# Redesigning a minibinder against a gammaproteobacterial thioesterase

The target was a thioesterase from Gammaproteobacteria, with this sequence: MVVHQGVAHPNMCDIMGHMTTRYYVAMFDDASYHFLFKAFGWAGDHAQTEGVGWADVKHVIDYADEVGAGDLLEISAQLEKIGGKSLTVSYSMFNISRNNLAATLQSTSVYFDLTARKAIPITDAMRDQASTYLAPASP

The starting minibinder had this sequence: SSRRERRRELKKELRKTKNAIRYYAQMVASNKREIARARRMIREDPENLSYWRFELADLQHRLRRNKERLRENLARERELKRLLA

This is the structural model for those sequences.
């Protein structure tokens, strides 16, 4: 599912005209907020009102190709796994302008009680709500 | 060497085209699951009917566009394979 649409502005690029890695990470971070909202209805206001959130524990980014100034980008998400307290999501950054894969992210995060400052179980209701977004098992 | 250079560029484009095929095939599959969910939510969440109807229409538009992009890349892949034969 699409979770971010962006553009590589010239000020995001180095002297060779290539988007720097900080902006790949920034766009993936933006995408993760949109994914959590679509999958669970969670947003920043729930952190303030419900005292719950998500804490990142691992990111693995593969850079597949360069992104140039003015390129249009799309990030899609697939839910790979729902653990007891953890979530694994794969993101693909696709360069629409160049018709090419730019990067991938595999993200592991944990469901978190912000007051108690500890990981908490993902509820059965949350699992049911997010089950539509689980990627099919690979053959 | 000019022939070898052209052939190297065609192979590079073929690799990128194969990545695009995988991406758009994945997007088509995802859109179909999302459409099925939106249709369920129209039935199960009538208090938000306007939201789910808008979401469904947007997903149907995205599915049509992603299918078009997939067809274009499949056609390009066939042409590139012919040129590299």
């Amino acid at each position: 599912m699409v979770v971010h649409q962006g553009v590589a502005h010239p000020n995001m690029c180095d002297i060779m005209g290539h988007m720097t890695t900080r902006y790949y990470v920034a766009m993936f971070d933006d995408a993760s907020y949109h994914f959590l909202f679509k999958a669970f209805g969670w947003a920043g206001d729930h952190a303030q009102t419900e005292g719950v959130g998500w804490a990142d524990v691992k990111h693995v980014i593969d850079y597949a190709d360069e992104v140039g100034a003015g390129d249009l980008l799309e990030i899609s998400a697939q839910l790979e796994k729902i653990g007891g307290k953890s979530l694994t999501v794969s993101y693909s950054m696709f360069n629409i302008s160049r018709n090419n894969l730019a990067a991938t992210l595999q993200s592991t995060s944990v469901y978190f009680d912000l007051t108690a400052r500890k990981a908490i179980p993902i509820t059965d209701a949350m699992r049911d709500q997010a089950s539509t977004y689980l990627a099919p098992a690979s053959p | 060497s000019s022939r070898r250079e052209r052939r190297r560029e065609l192979k590079k484009e073929l690799r990128k085209t194969k990545n695009a095929i995988r991406y758009y095939a994945q997007m088509v599959a995802s859109n179909k699951r999302e459409i099925a969910r939106a249709r369920r939510m129209i039935r199960e969440d009538p208090e938000n009917l306007s939201y789910w109807r808008f979401e469904l229409a947007d997903l149907q538009h995205r599915l049509r566009r992603n299918k078009e992009r997939l067809r274009e890349n499949l056609a390009r892949e066939r042409e590139l394979k012919r040129l590299l034969a």

Every structure and binding effect here was predicted by computer rather than measured.

1. Our first candidate, Tyr23Ala+Glu34Val, was predicted to be very harmful to binding. In the binder's first helix, Tyr23 had hydrogen-bonded to the target's Glu74 and rested against Ser76, Ser92 and Phe94, all on strands, while Glu34 lay against the target's Met1. The candidate could not be placed reliably on the target. Losing so large a ring was a plausible cause, though the valine may have contributed. The starting design remained the current lead.

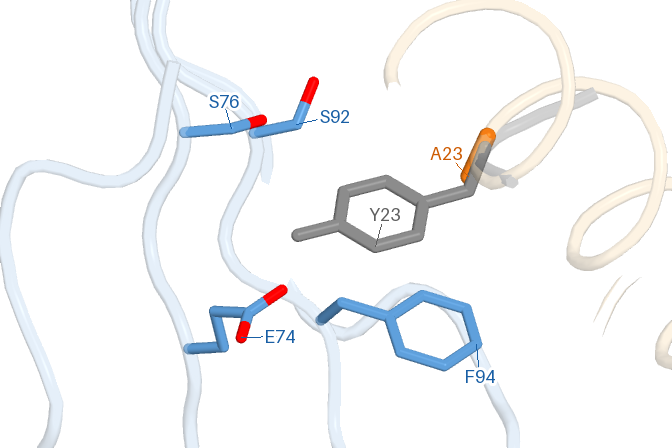
Tyr23Ala, laid onto the earlier design's pose beside target Glu74, Ser76, Ser92 and Phe94, with the old side chain gray, the new one orange and the target's residues blue. The close-ups each come from a single predicted structure, whose polar contacts are dashed; the text counts only contacts that most of the models share.

2. Relative to the current lead, Tyr23Phe+Arg62Thr was predicted to bind far worse. Phenylalanine kept the ring contacts but lacked the hydroxyl for bonding to the target's Glu74. In the second helix, Arg62 had grazed the target's Val2 and Gln5, whereas threonine made no lasting contact. Binder Met27 now met Val2 and binder Arg65 paired with Glu74, apparently without making up the loss.

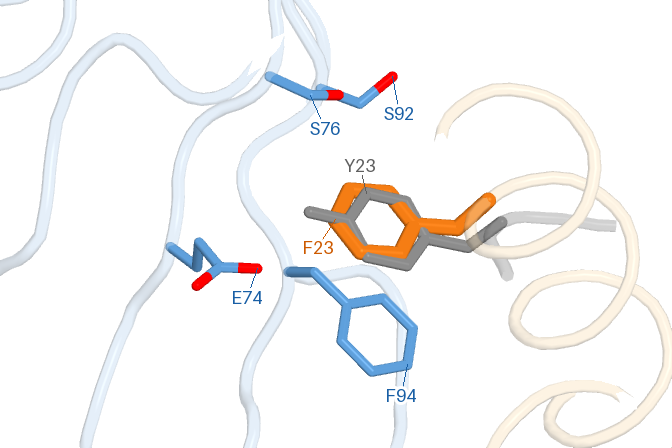
Tyr23Phe beside target Glu74, Ser76, Ser92 and Phe94.

3. With Lys16Phe+Ala20Ser in place, the binder was predicted to underperform the current lead by a wide margin. In the first helix, Lys16 had formed a salt bridge with the target's loop residue Asp65 and leaned on Asn100, while Ala20 sat against Phe94. No dependable pose emerged. We had put a greasy ring into polar surroundings and a hydroxyl against a greasy ring, and either might have mattered.

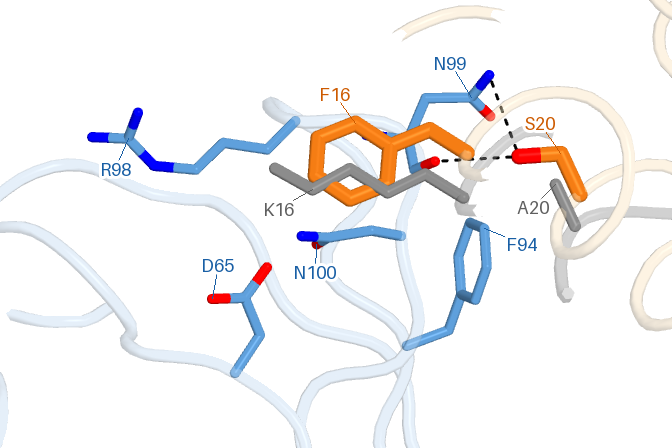
Lys16Phe+Ala20Ser near target Asp65, Phe94, Arg98, Asn99 and Asn100.

4. Next came Lys16Arg+Asn73Gln, whose predicted standing was far below the current lead. Arginine preserved lysine's contacts with the target's Asp65 and Asn100. In the second helix, however, Asn73 had hydrogen-bonded to the target's Asn99, and the longer glutamine only brushed it. That suggested a bond sensitive to side-chain length, although the pair did not isolate the effect.

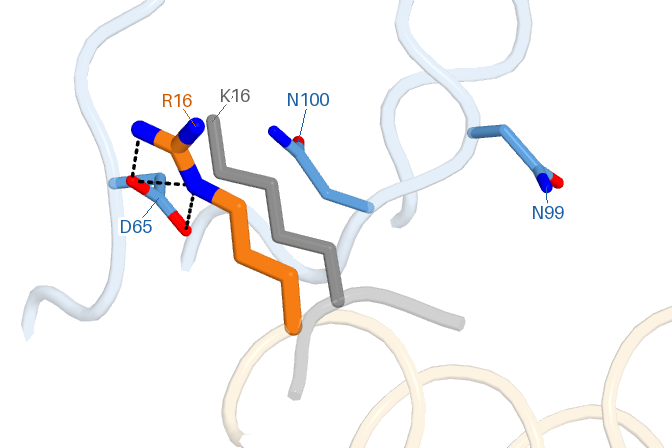
Lys16Arg near target Asp65, Asn99 and Asn100.

5. For binding to the target, Asn19Arg+Asn73Ala was computed to be severely detrimental. Asn19, in the first helix, had lightly touched the target's Leu101. Arginine brought bulk and charge to that hydrophobic neighbor, while alanine removed the amide that had bonded to the target's Asn99. Without a trustworthy pose, we could not trace the new contacts.

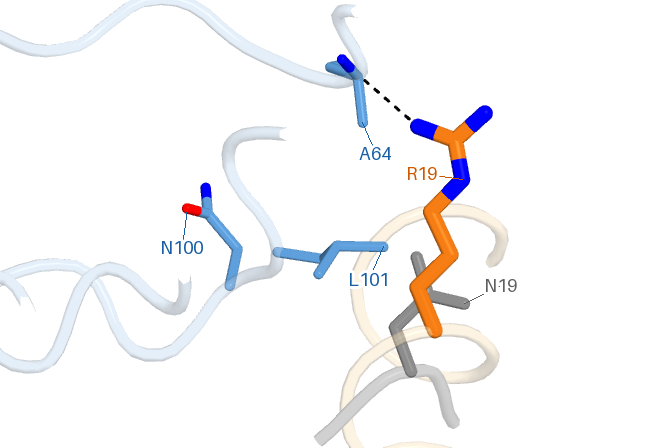
Asn19Arg near target Ala64, Asn100 and Leu101.

6. Compared with the current lead, Tyr24Phe+Arg37Asn was expected to bind better. Both positions lay in the first helix. Phenylalanine kept tyrosine's contact with the target's Phe94, which needed no hydroxyl. Arg37 had rested against the target's helical Thr132 and Tyr133, hydrogen-bonding to the latter; the shorter asparagine touched and bonded to Thr132. Binder Glu55 also gained a salt bridge with the target's Lys38, perhaps helped by the removal of a nearby positive charge. The credit belonged to the pair, and this candidate became the current lead.

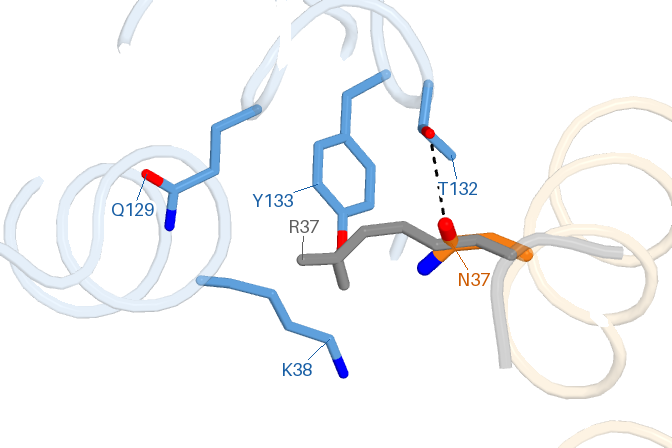
Arg37Asn near target Lys38, Gln129, Thr132 and Tyr133.

7. With Tyr23Trp+Glu34Val, the binder appeared in the predictions to fall far short of the current lead. Tryptophan spread across the target's Glu74, Ile75, Ser76, Ser92 and Phe94 but lost the hydrogen bond to Glu74. Valine touched the target's Tyr133, where glutamate had touched Met1. Like phenylalanine earlier, tryptophan hinted that a ring alone was insufficient at position 23, though each came with a second replacement.

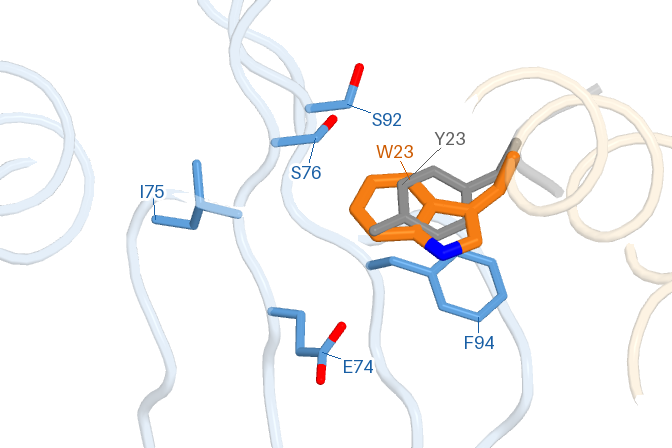
Tyr23Trp beside target Glu74, Ile75, Ser76, Ser92 and Phe94.

8. The next candidate carried Gln26Ile+Glu34Asp, and its predicted binding was much weaker than the current lead's. Gln26, in the first helix, had hydrogen-bonded to the target's Gln78, which the nonpolar isoleucine merely skimmed. Aspartate kept glutamate's charge but hardly reached the target's Met1 and Tyr133. The bridge from binder Glu55 to target Lys38 disappeared too. Lost hydrogen bonding and lost reach could both have contributed.

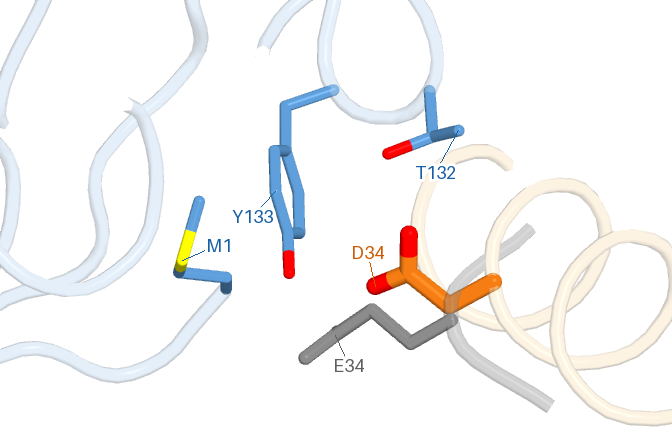
Glu34Asp near target Met1, Thr132 and Tyr133.

9. Ala20Ser+Phe24Arg was predicted to do great harm to binding. Both new side chains still met the target's Phe94, and both added hydrogen bonds to its Asn99, serine's going to the backbone. The contacts alone therefore did not explain the drop. One possibility was that burying polar groups beside an aromatic ring cost more in lost water interactions than the new bonds repaid.

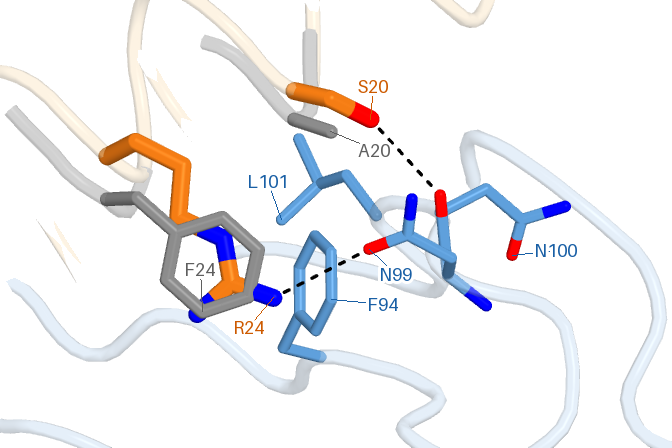
Ala20Ser+Phe24Arg near target Phe94, Asn99, Asn100 and Leu101.

10. Against the current lead, Asn19Phe+Phe24Asn was expected to bind much more weakly. The ring at position 19 now engaged the target's Phe94 and Leu101, but Asn24 lost contact with the target, and binder Tyr23 left Ser76 and Ser92. Binder Tyr51, Arg62 and Arg69 found new contacts with the target's Phe37, Gln5 and Glu74, respectively. Moving the ring along the helix seemed to have reseated the binder less favorably.

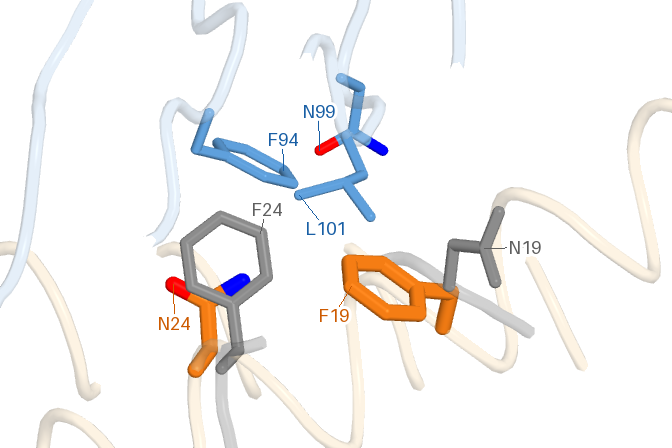
Asn19Phe+Phe24Asn near target Phe94, Asn99 and Leu101.

11. With Ala20Leu alone, the binder was predicted to underperform the current lead. Leucine reached beyond the target's Phe94 to Asn100 and Leu101. But binder Tyr23 shifted toward Leu101, trading its hydrogen bond to Glu74 for one to Ser76, and binder Asn73 lost its bond to Asn99. We could infer that extra bulk here disturbed the neighbors, and that a small side chain fitted better.

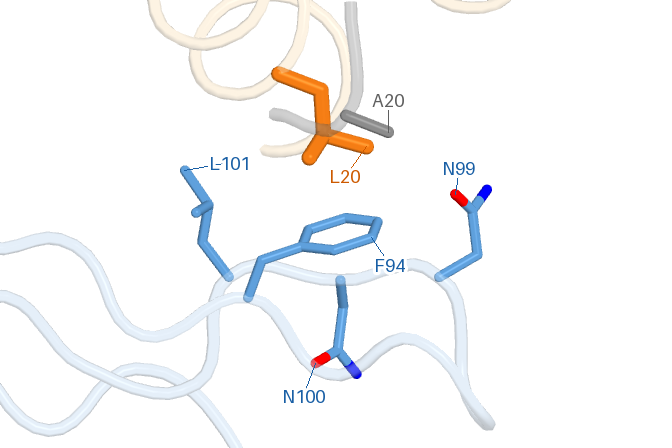
Ala20Leu near target Phe94, Asn99, Asn100 and Leu101.

12. Then came Glu55Tyr+Arg62Ala, both in the second helix, with a predicted standing far beneath the current lead. Glu55 had paired with the target's Lys38, and Arg62 had brushed Val2, Gln5 and Glu74. Neither new residue kept a steady hold on the target, so this stretch of helix presumably lost much of its grip.

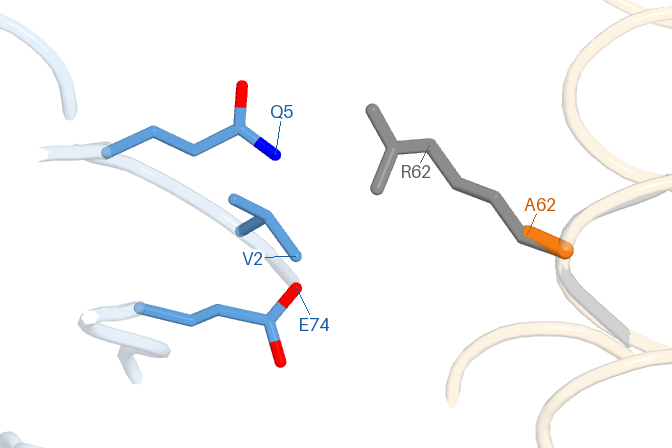
Arg62Ala near target Val2, Gln5 and Glu74.

13. For binding to the target, Lys16Asp+Arg62Tyr was predicted to be beneficial. Asp16 still touched the target's Asn100 but put a negative charge near Asp65, ordinarily a liability. Binder Lys12, one helical turn away, took over the salt bridge. Tyr62 replaced arginine's glancing contacts with a hydrogen bond to the target's Gln5, while binder Arg65 paired with target Glu74 and binder Glu34 gained contact with Tyr133. Those gains may have outweighed the repulsion, so aspartate was not necessarily helpful in itself. This candidate became the current lead.

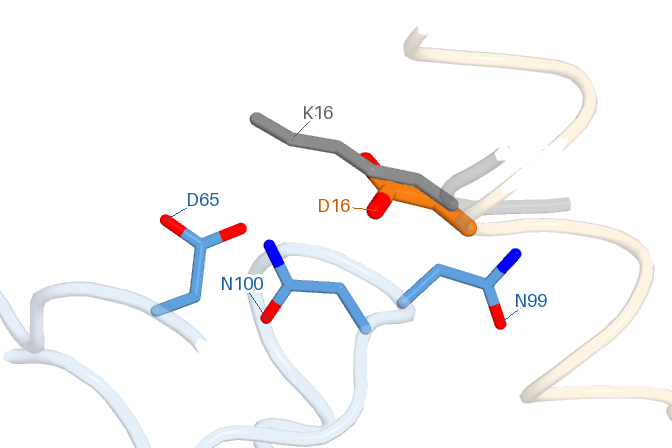
Lys16Asp near target Asp65, Asn99 and Asn100.

14. Relative to the current lead, Glu55Arg was predicted to bind worse. The salt bridge to the target's Lys38 gave way to two positive charges close together. Because this replacement came alone, it offered our clearest evidence that an acidic side chain suited this position, consistent with the earlier tyrosine candidate.

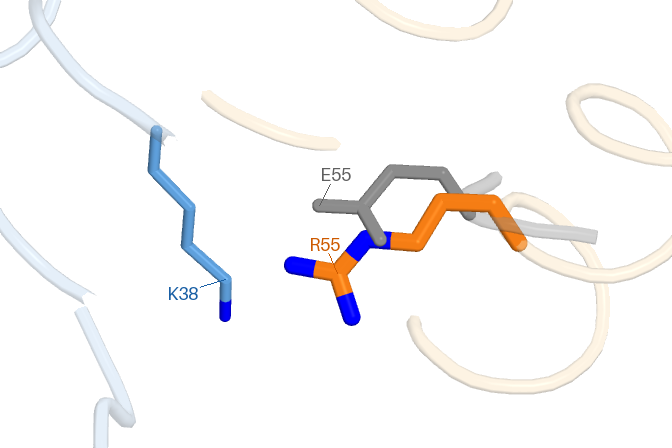
Glu55Arg beside target Lys38.

15. With Met27Asn in place, the binder was predicted to outbind the current lead. Met27, in the first helix, had lain against the target's Ser76, whereas asparagine only grazed Ser76 and Met1. The contacts did not explain the gain, though a shorter, polar side chain may have sat more comfortably beside the serine. This candidate became the current lead.

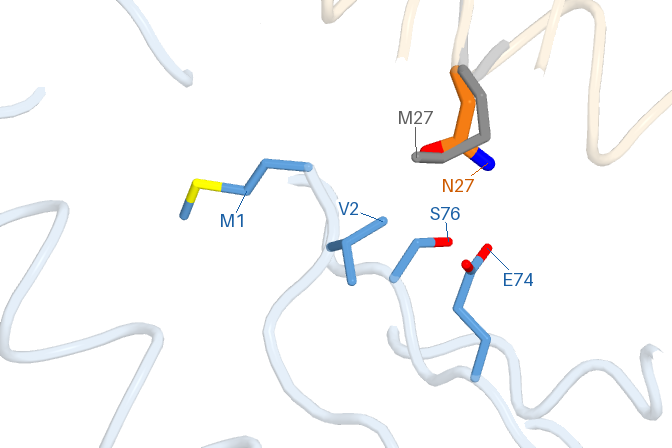
Met27Asn near target Met1, Val2, Glu74 and Ser76.

16. The replacements Ser2Thr+Asp58Glu left predicted binding about level with the current lead. Neither position, one at the start of the first helix and the other in the second, engaged the target steadily before or after. Such conservative changes had little apparent means of affecting the interface, and they were not carried forward.

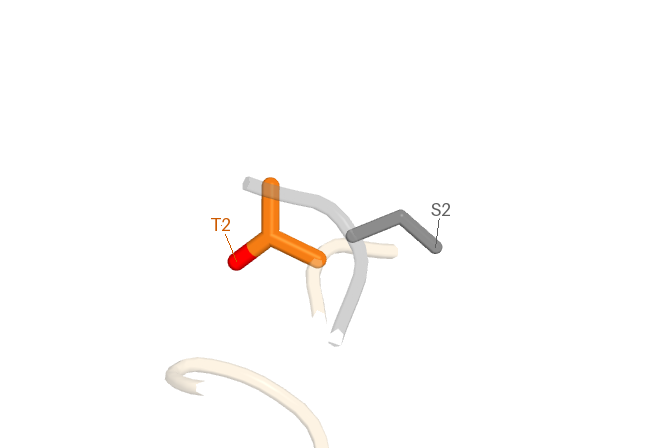
Ser2Thr, with no target residue close enough to be drawn.

17. Asn73Val was computed to be harmful to binding. Valine could not make asparagine's hydrogen bond to the target's Asn99 and kept only a faint contact. Glutamine and alanine had also fared poorly here, each in a pair, but this lone replacement pointed more directly to the value of a short amide.

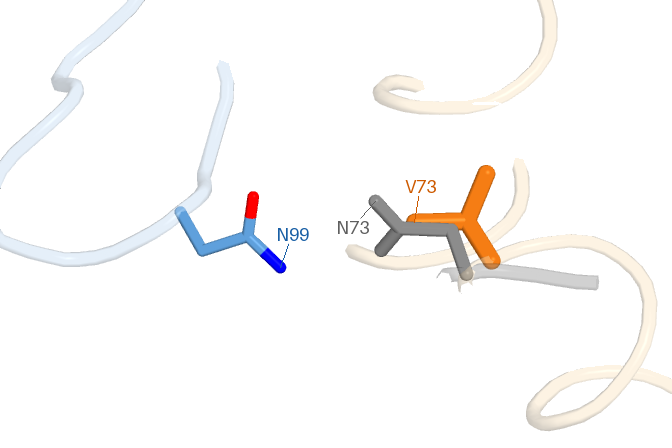
Asn73Val beside target Asn99.

18. Compared with the current lead, Glu34Arg+Arg69Leu was expected to bind worse. Arg34 kept contact with the target's Met1 and Tyr133 and added a hydrogen bond to Tyr133, but brought positive charge near Lys38. In the second helix, Leu69 lost arginine's bond to the target's Asn99. Binder Tyr23 gained a bond to Ser76, yet binder Asn37 lost its bond to Thr132 and Glu55 its bridge to Lys38. Repulsion and the lost polar links were both plausible causes.

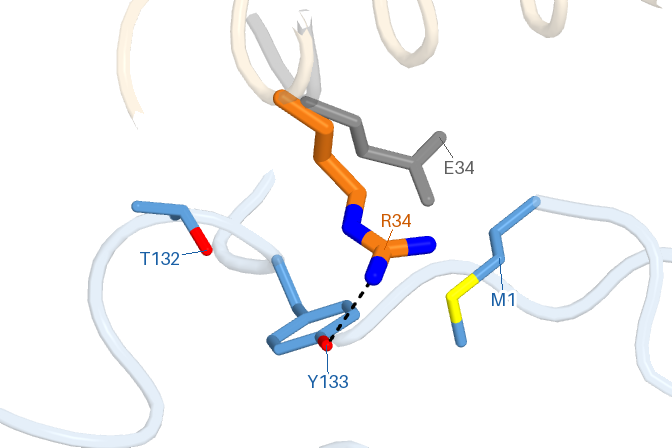
Glu34Arg near target Met1, Thr132 and Tyr133.

19. With Glu34Tyr, the binder appeared in the predictions to roughly match the current lead. Tyrosine kept the contacts with the target's Met1 and Tyr133 and added Thr132, while binder Arg33 met the target's Pro136. However, binder Ser30 lost its hydrogen bond to the backbone of Met1. Gains and losses seemed to cancel, suggesting that negative charge was not essential here, and we kept glutamate.

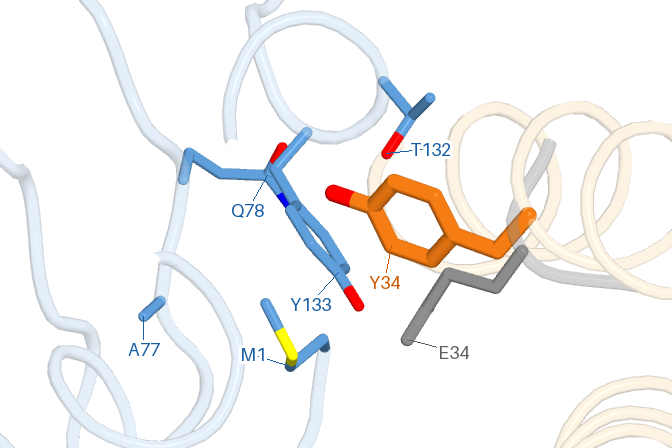
Glu34Tyr near target Met1, Ala77, Gln78, Thr132 and Tyr133.

The best design overall was candidate 15, which carried Lys16Asp+Tyr24Phe+Met27Asn+Arg37Asn+Arg62Tyr. It was predicted to bind far better than the starting design, with a confidently modelled interface.

Its sequence was: SSRRERRRELKKELRDTKNAIRYFAQNVASNKREIANARRMIREDPENLSYWRFELADLQHYLRRNKERLRENLARERELKRLLA

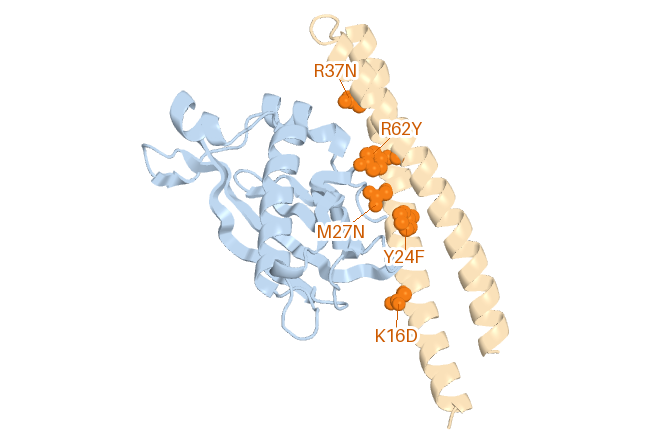
The whole final complex, with the target pale blue, the binder pale orange and the side chains that differ from the start shown as orange spheres.

So what did this target want? The predictions favored a first helix lying across the target's strands around Phe94. There, the binder did best with a small alanine at position 20, an aromatic ring at 24, and a tyrosine at 23 that both covered the surface and bonded to the target's Glu74. Farther along, they favored asparagine over methionine at 27, and a side chain at 34 long enough to reach the target's Met1 and Tyr133, with glutamate and tyrosine about equal. Binder Ser30 and Asn37 supplied hydrogen bonds to the target's Met1 backbone and Thr132.

Around that center, the predictions favored well-matched polar partners: an acid at binder position 55 for the target's Lys38, and a short amide at 73 for its Asn99. The final model also paired binder Lys12 with target Asp65, Tyr62 with Gln5, Arg65 with Glu74, and Arg69 with Asn99. The replacements at positions 16, 24, 37 and 62 were supported only as members of pairs.

The predictions argued against bulk at position 20, positive charge facing the target's Lys38, and giving up the hydrogen bond to its Asn99. Less certainly, since the evidence came from paired replacements, they also disfavored replacing Tyr23, shortening position 34, and putting serine at 20 or arginine or asparagine at 24. Extra contact was not enough in these models when it came at the expense of bonds the neighboring residues already made.